# Side-chain edits in a minibinder against a rosid COG2 domain

The starting design is a 64-residue minibinder whose three helices lie against a helical surface of a COG complex component COG2 C-terminal domain-containing protein from rosids. All structures and binding outcomes here are computed predictions, with nothing measured in the laboratory.

Target sequence: MQTFLDGERTSRYLASETKKEILLCAATEITDRYYELASDLVSVSRKTESSLQKIRLSAQRRAGASSDIADNNVSDTDKMCMQLFLDIQEYARNLFALGVEAVNIASYRSLWQCVAPADKQNTIKL

Starting binder: MSEEMQELVRRVGKEFREILKELFSSIPYVSSEERQRLLKAFSAWLDMPLDEKIEREERRERNN

Folding the sequences together gives this model.
Amino acid sequence: MQTFLDGERTSRYLASETKKEILLCAATEITDRYYELASDLVSVSRKTESSLQKIRLSAQRRAGASSDIADNNVSDTDKMCMQLFLDIQEYARNLFALGVEAVNIASYRSLWQCVAPADKQNTIKL
Amino acid sequence: MSEEMQELVRRVGKEFREILKELFSSIPYVSSEERQRLLKAFSAWLDMPLDEKIEREERRERNN
């Protein structure tokens, strides 16, 4: 990087741009880790839910009839994704307060795709 | 939500809070006070029940 000789005014401008770049790099690393964590959880949740459904069906056959399964209308994975979807939106608001637009981070877009319901997938603005 | 799914969600929230603490503690240009304020606010959001998160989001959409 070339150094300018007009010290203080150029340094203030360059420091401001460097601060933005450092914040974006830090936010990108955090978002990368968040995406890895969330995608693993969604995968584990779907596998766990599939296994639990198989056990429930086996138990129903032995018991004769099962009457009430709470949350039968919305899967546990769908509830978890809804919670994560709300969480990543609040996270993006926190990043915006720091001056970082989360939609400019590739892993944030991947995180949105991972947890947003189908009808909300296109509501992310670049 | 089943107890197994609730435990998975709690684990993710705890791990994410630890990631945030580690990374925000190393960011220059954000004061220690501002980092703690952000971590506290987001941690409170993560601990909030899903029904309350939904209600707050719906209210925000009406008011914007």
């Amino acid at each position: 990087m070339q150094t300018f000789l007009d010290g203080e005014r150029t340094s203030r401008y360059l420091a401001s741009e460097t601060k933005k770049e450092i914040l974006l790099c830090a936010a990108t690393e955090i978002t990368d880790r968040y995406y890895e964590l969330a995608s693993d959880l969604v995968s584990v949740s779907r596998k766990t839910e599939s296994s639990l459904q198989k056990i429930r069906l086996s138990a129903q056959r032995r018991a004769g009839a099962s009457s009430d399964i709470a949350d039968n209308n919305v899967s546990d994975t769908d509830k978890m994704c809804m919670q994560l979807f709300l969480d990543i939106q609040e996270y993006a608001r926190n990043l915006f307060a720091l001056g970082v637009e989360a939609v400019n981070i590739a892993s944030y877009r991947s995180l949105w795709q991972c947890v947003a319901p189908a009808d909300k997938q296109n509501t992310i603005k670049l | 939500m089943s107890e197994e799914m609730q435990e998975l969600v709690r684990r993710v929230g705890k791990e994410f809070r630890e990631i945030l603490k580690e990374l925000f503690s190393s960011i220059p240009y954000v004061s220690s006070e501002e980092r703690q304020r952000l971590l506290k606010a987001f941690s409170a959001w993560l601990d909030m029940p899903l029904d309350e998160k939904i209600e707050r989001e719906e209210r925000r959409e009406r008011n914007n």

The binder's first helix runs along a largely hydrophobic strip that includes target Ile30, Tyr34, Leu37 and Leu41. Its N-terminus sits by target Asp76, and the loop after the first helix reaches target Lys19 and Ile22. The second and third helices cover a stretch from target Lys79 to Leu98, where charged and nonpolar residues mix.

Each candidate makes one edit to the template, meaning the best design so far.

## Leucine in place of Val12

Val12, in the binder's first helix, rests against target Leu41. Carrying leucine here, the binder is predicted to interact more strongly than the starting design does.

Leu12 keeps that contact and also reaches target Tyr34, Leu37 and Ala38. The longer side chain probably fills hydrophobic space that valine leaves open. This candidate becomes the template.

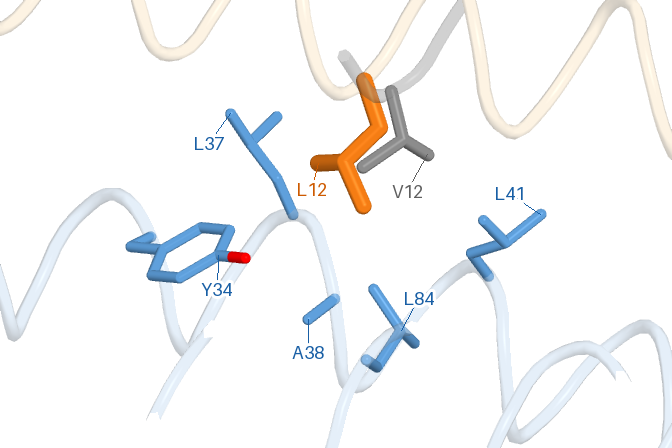
Leucine (orange) in place of binder Val12 (gray), with target Tyr34, Leu37, Ala38, Leu41 and Leu84 in blue. Each close-up shows one of several predicted models, with close polar atoms joined by dashes; the text goes by what most predictions agree on, which may be fewer bonds.

## Tyrosine in place of Ile54

Ile54, in the binder's third helix, touches target Met82. The tyrosine variant's predicted binding is judged worse than the template's.

Tyr54 meets target Met82 and Leu86, but binder Leu50 loses its contact with Met82. The rigid ring may disturb neighboring packing. The template stays.

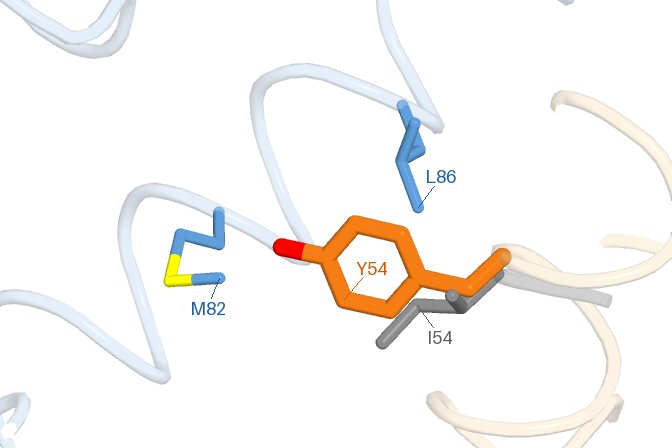
Tyrosine in place of binder Ile54, beside target Met82 and Leu86.

## Glutamate in place of Tyr29

The binder's loop residue Tyr29 lies against target Lys19 and Ile22. Against the target, the glutamate variant is expected to perform better than the template.

Glutamate keeps the same partners, and binder Leu12 gains contact with target Leu84. A negative charge near Lys19 plausibly helps, although the new residue forms no salt bridge. The edit joins Leu12 in the template.

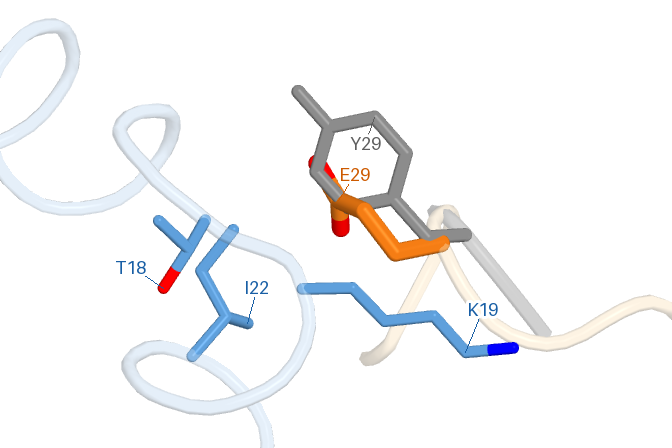
Glutamate in place of binder Tyr29, near target Thr18, Lys19 and Ile22.

## Aspartate in place of Ile19

Ile19, in the binder's first helix, packs against target Ile30 and Arg33. With aspartate, the modelled interaction is far weaker than the template's.

Asp19 forms a salt bridge with Arg33 but gives up Ile30, and binder Glu22 loses its own bridge to Arg33. Trading one ion pair for another probably cannot repay the lost hydrophobic packing. The edit is dropped.

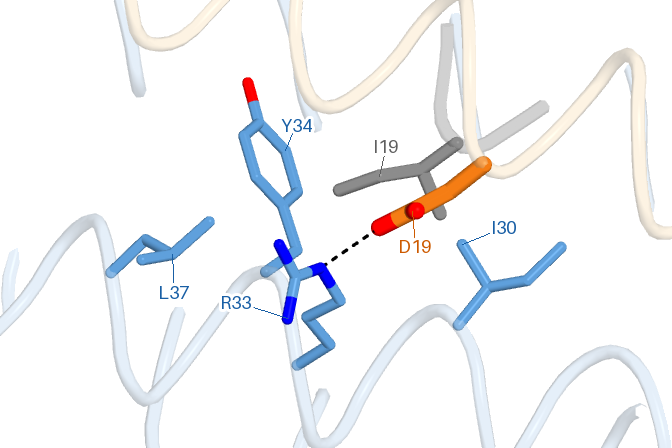
Aspartate in place of binder Ile19, with target Ile30, Arg33, Tyr34 and Leu37.

## Aspartate in place of Glu57

Glu57, in the binder's third helix, touches target Leu86 and forms a salt bridge with target Arg93. The aspartate variant is judged about equivalent to the template in predicted binding.

The shorter acid keeps Leu86 but loses the bridge, which suggests that this ion pair contributes little. The template keeps Glu57.

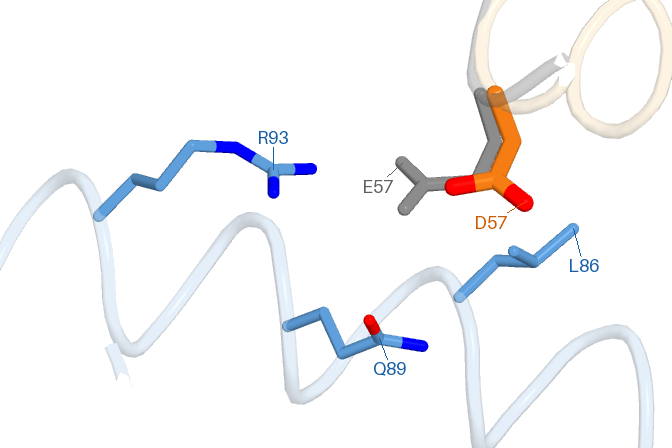
Aspartate in place of binder Glu57, near target Leu86, Gln89 and Arg93.

## Glutamine in place of Leu38

Leu38, in the binder's second helix, sits against target Asn94 and Leu98. The glutamine variant is predicted to perform worse than the template.

Gln38 only grazes target Asn94, Ala97 and Leu98. A polar amide is probably a poor substitute for leucine's hydrocarbon surface beside Leu98. The edit is set aside.

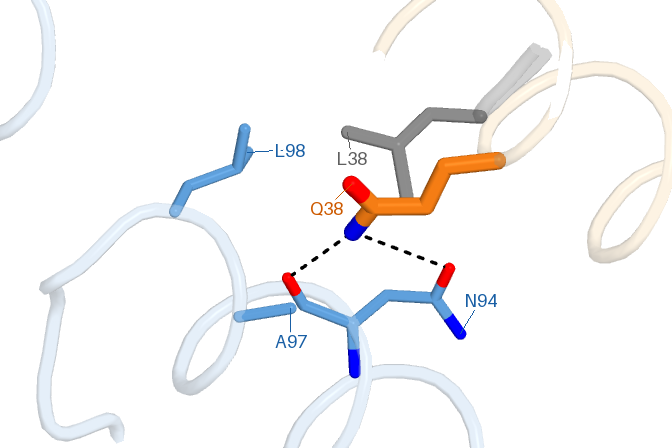
Glutamine in place of binder Leu38, with target Asn94, Ala97 and Leu98.

## Arginine in place of Glu57

This edit reverses the charge of binder Glu57, which touches target Leu86 and pairs with target Arg93. Carrying arginine, the binder forms a computed interaction that roughly matches the template's.

Arg57 keeps Leu86 and hydrogen-bonds to target Gln89 instead of pairing with Arg93. Taken with the aspartate result, this suggests that charge matters little here. The template is unchanged.

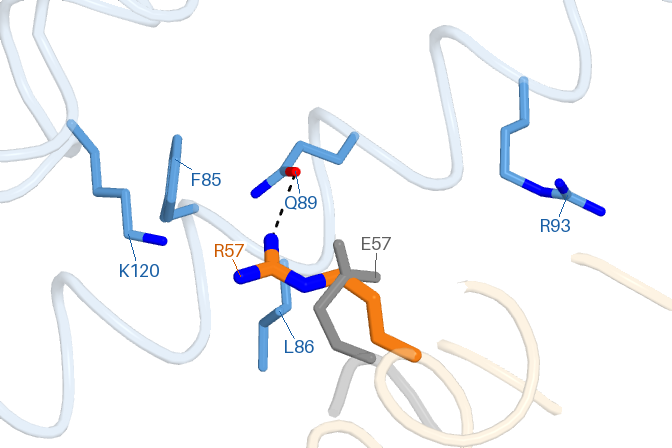
Arginine in place of binder Glu57, among target Phe85, Leu86, Gln89, Arg93 and Lys120.

## Glutamate in place of Lys53

Lys53, in the binder's third helix, forms a salt bridge with target Asp87. The glutamate variant's predicted binding is far worse than the template's.

The complex cannot be placed with confidence, so its new contacts are unknown. Repulsion between the new acid and Asp87 is a reasonable inference. Lys53 stays.

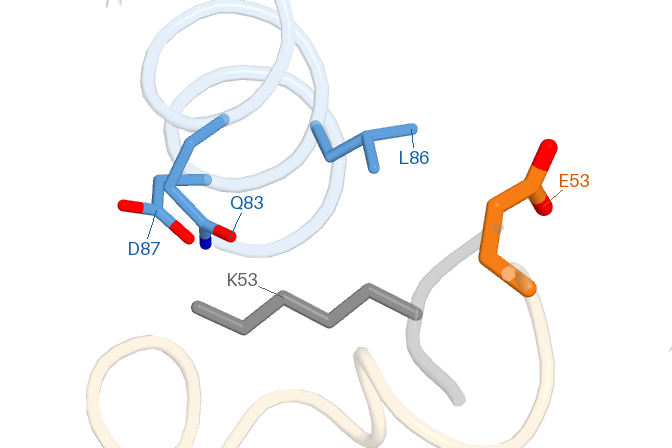
Glutamate in place of binder Lys53, with target Gln83, Leu86 and Asp87.

## Phenylalanine in place of Leu23

The binder's Leu23, late in the first helix, rests on target Glu29 and Ile30. The phenylalanine variant is expected to perform worse than the template.

The ring touches the same residues, so the contacts do not explain the decline. The template keeps leucine.

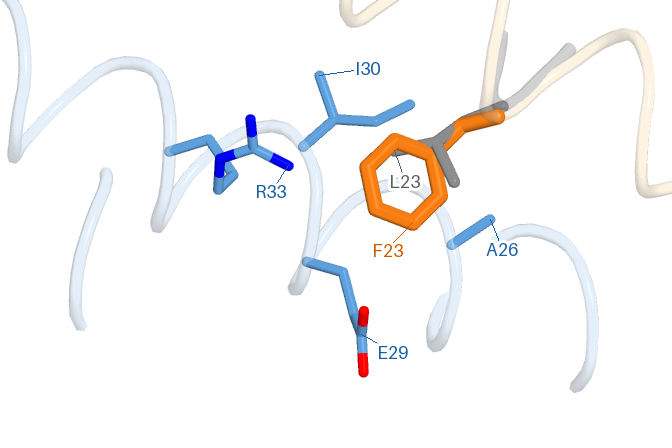
Phenylalanine in place of binder Leu23, beside target Ala26, Glu29, Ile30 and Arg33.

## Tryptophan in place of Ile27

Ile27, in the binder's loop, touches target Ile22 and Ala26. With tryptophan, the predicted interaction is much weaker than the template's.

Trp27 keeps only Ala26, and farther away binder Leu12 loses target Tyr34. The bulky indole may fit badly enough to shift the first helix. The edit is not kept.

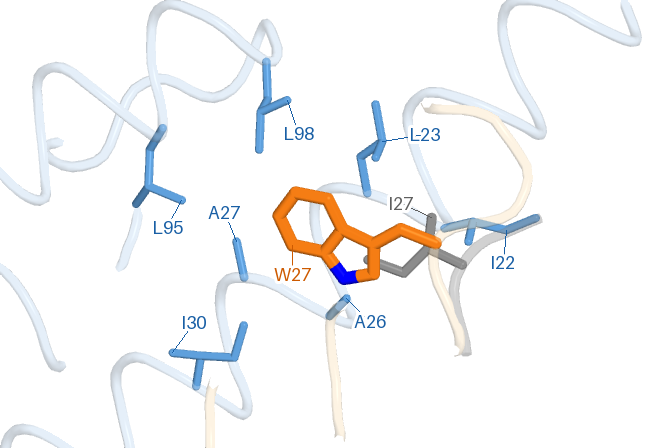
Tryptophan in place of binder Ile27, with surrounding target residues including Ile22, Leu23, Ala26 and Ile30.

## Methionine in place of Ile54

In the template, binder Ile54 still contacts target Met82. The methionine variant's computed binding is about equivalent to the template's.

Met54 leaves Met82 and just brushes target Leu86. The original contact therefore seems dispensable, and a flexible chain may be easier to accommodate than tyrosine's ring. Ile54 remains.

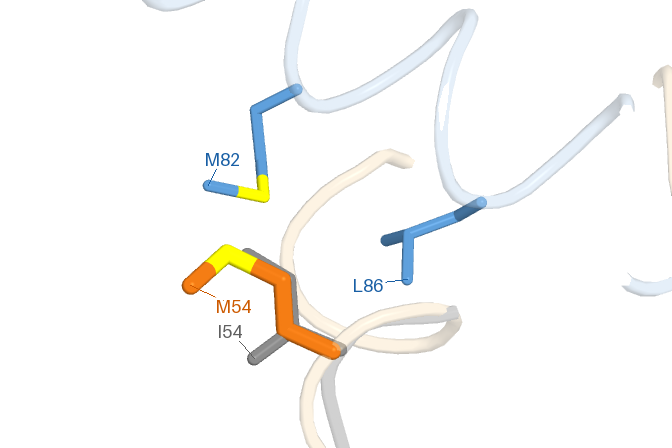
Methionine in place of binder Ile54, near target Met82 and Leu86.

## Glutamate in place of Arg60

Arg60, in the binder's third helix, pairs with target Glu90 while lying against the like-charged target Arg93. The glutamate variant is predicted to perform worse than the template.

Glu60 makes no lasting contact with the target, not even with Arg93. The bridge to Glu90 apparently outweighs any repulsion between the arginines. The template keeps Arg60.

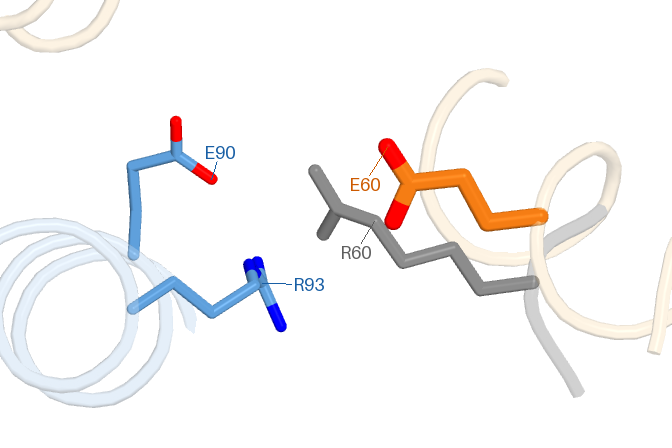
Glutamate in place of binder Arg60, with target Glu90 and Arg93.

## Valine in place of Leu46

Leu46, in the binder's second helix, packs against target Asp87. Carrying valine, the binder has a far weaker modelled interaction than the template.

Val46 has no consistent target contact, and binder Phe42 loses target Glu90. Valine is probably too short, and its beta branch is less favorable in a helix. The edit is dropped.

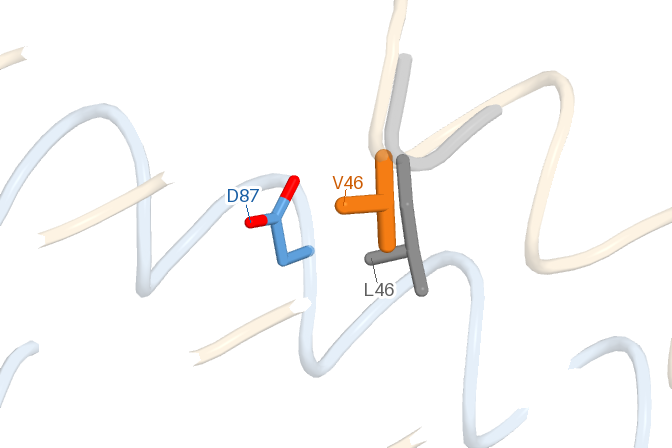
Valine in place of binder Leu46, beside target Asp87.

## Asparagine in place of Glu34

In the template, Glu34 of the binder's second helix forms a salt bridge with target Lys19. The asparagine variant is judged far worse in predicted binding.

The shorter, neutral Asn34 has no stable partner on the target. Losing negative charge near Lys19 may matter, but the bridge alone is an incomplete explanation, since the Asp57 candidate also loses it at no evident cost. Glu34 stays.

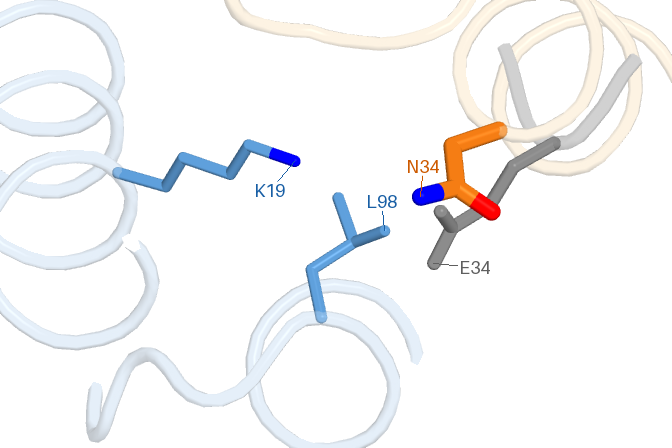
Asparagine in place of binder Glu34, with target Lys19 and Leu98.

## Methionine in place of Ser2

The binder's Ser2 hydrogen-bonds to target Asp76 through both backbone and side chain. The methionine variant is expected to perform much worse than the template.

Met2 touches target Lys79 but loses the hydrogen bonds, and binder Met1 loses target Lys79 and Met80. The small hydroxyl side chain probably helps seat the whole N-terminus. The template is unchanged.

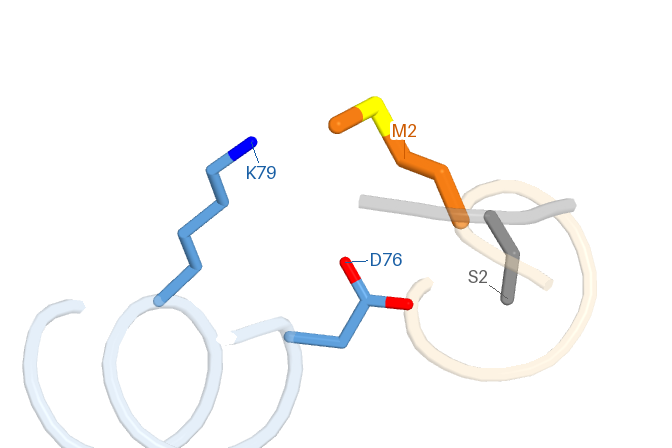
Methionine in place of binder Ser2, near target Asp76 and Lys79.

## Methionine in place of Phe16

Phe16, midway along the binder's first helix, contacts target Tyr34 and Tyr91. With methionine, the predicted interaction is far weaker than the template's.

Met16 keeps Tyr34 but loses Tyr91, and binder Leu12 loses target Leu41 and Leu84. A broad ring may be needed to span both tyrosines and steady the helix. The edit is set aside.

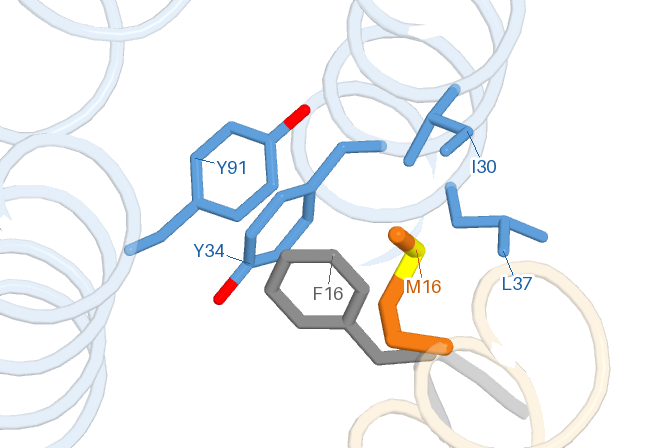
Methionine in place of binder Phe16, with target Ile30, Tyr34, Leu37 and Tyr91.

## Leucine in place of Phe16

This candidate puts a branched aliphatic side chain where binder Phe16 meets target Tyr34 and Tyr91. Its computed binding is judged far worse than the template's.

Like methionine, leucine touches Tyr34 and misses Tyr91. Both results suggest that hydrophobicity is insufficient here without the ring's size and shape. Phe16 remains.

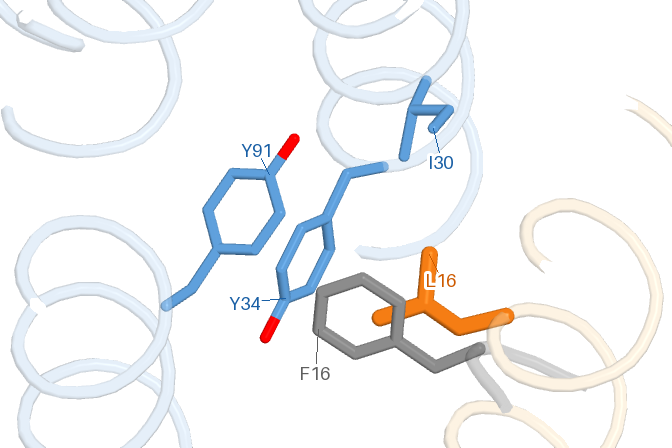
Leucine in place of binder Phe16, with target Ile30, Tyr34 and Tyr91.

## Arginine in place of Met1

The binder's Met1 lies against target Asp76, Lys79 and Met80. The arginine variant is predicted to perform far worse than the template.

Arg1 makes only glancing contact with target Leu52 and Asp76, and several contacts along the binder's first helix disappear. A charged group likely cannot replace methionine's nonpolar packing, especially beside Lys79. The edit is not kept.

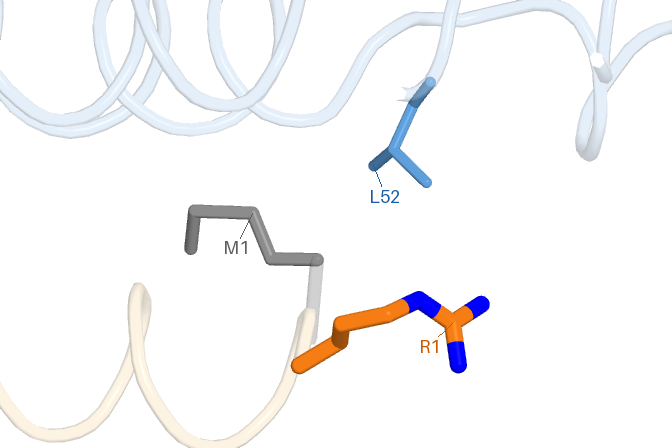
Arginine in place of binder Met1, with the old binder laid onto the new pose and target Leu52 shown.

## Phenylalanine in place of Leu38

The template's Leu38 touches target Asn94 and Leu98. Carrying phenylalanine, the binder is predicted to form a stronger interaction than the template.

Phe38 keeps both partners and extends to target Tyr91 and Leu95. Together with the glutamine result, this points to a roomy site that rewards nonpolar surface. This candidate becomes the template.

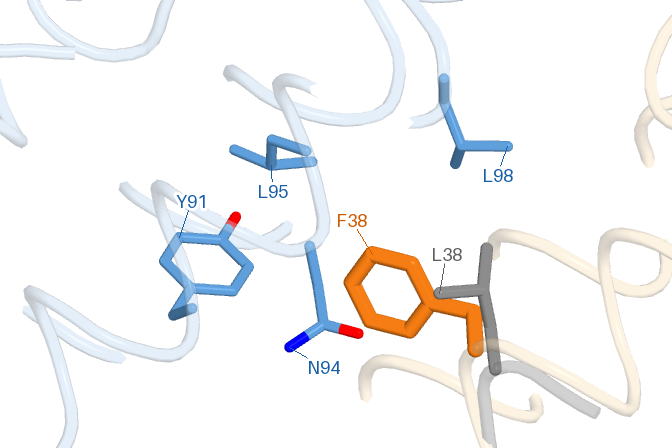
Phenylalanine in place of binder Leu38, with target Tyr91, Asn94, Leu95 and Leu98.

## The resulting design

The best design overall carries leucine in place of Val12, glutamate in place of Tyr29 and phenylalanine in place of Leu38. Its predicted binding is far better than the starting design's, and its interface is modelled with confidence.

Final binder: MSEEMQELVRRLGKEFREILKELFSSIPEVSSEERQRFLKAFSAWLDMPLDEKIEREERRERNN

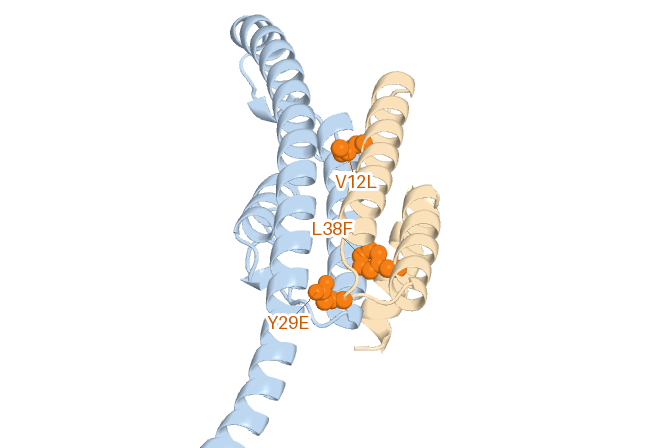
The whole final complex, with the target in pale blue, the binder in pale orange and the side chains that differ from the start as orange spheres.

## What this target wants from a binder

The predictions favor well-fitted hydrophobic side chains on the binder's first two helices. Leu12 fills the patch around target Tyr34, Leu37 and Leu41, Phe16 spans target Tyr34 and Tyr91, and Phe38 reaches from target Tyr91 to Leu98. Binder Ile19 and Leu23 cover target Ile30, while Ile27 in the loop and Leu46 are also best left as they are.

Around this core, the predictions favor positive charge at binder positions 53 and 60, facing target Asp87 and Glu90. They favor glutamate at binder positions 29 and 34, near target Lys19, although Glu34 touches target Leu98 in the final design and no longer bridges to the lysine. At the N-terminus, they favor Met1 against target Met80 and Ser2 hydrogen-bonded to target Asp76. Binder position 57 accepts either charge, and position 54 accepts methionine.

The predictions argue against polar residues at binder positions 19 and 38, acids at 53 and 60, smaller side chains at 16 and 46, and aromatic rings at 23, 27 and 54. Added bulk appears to help only where it reaches more of the target without displacing existing contacts.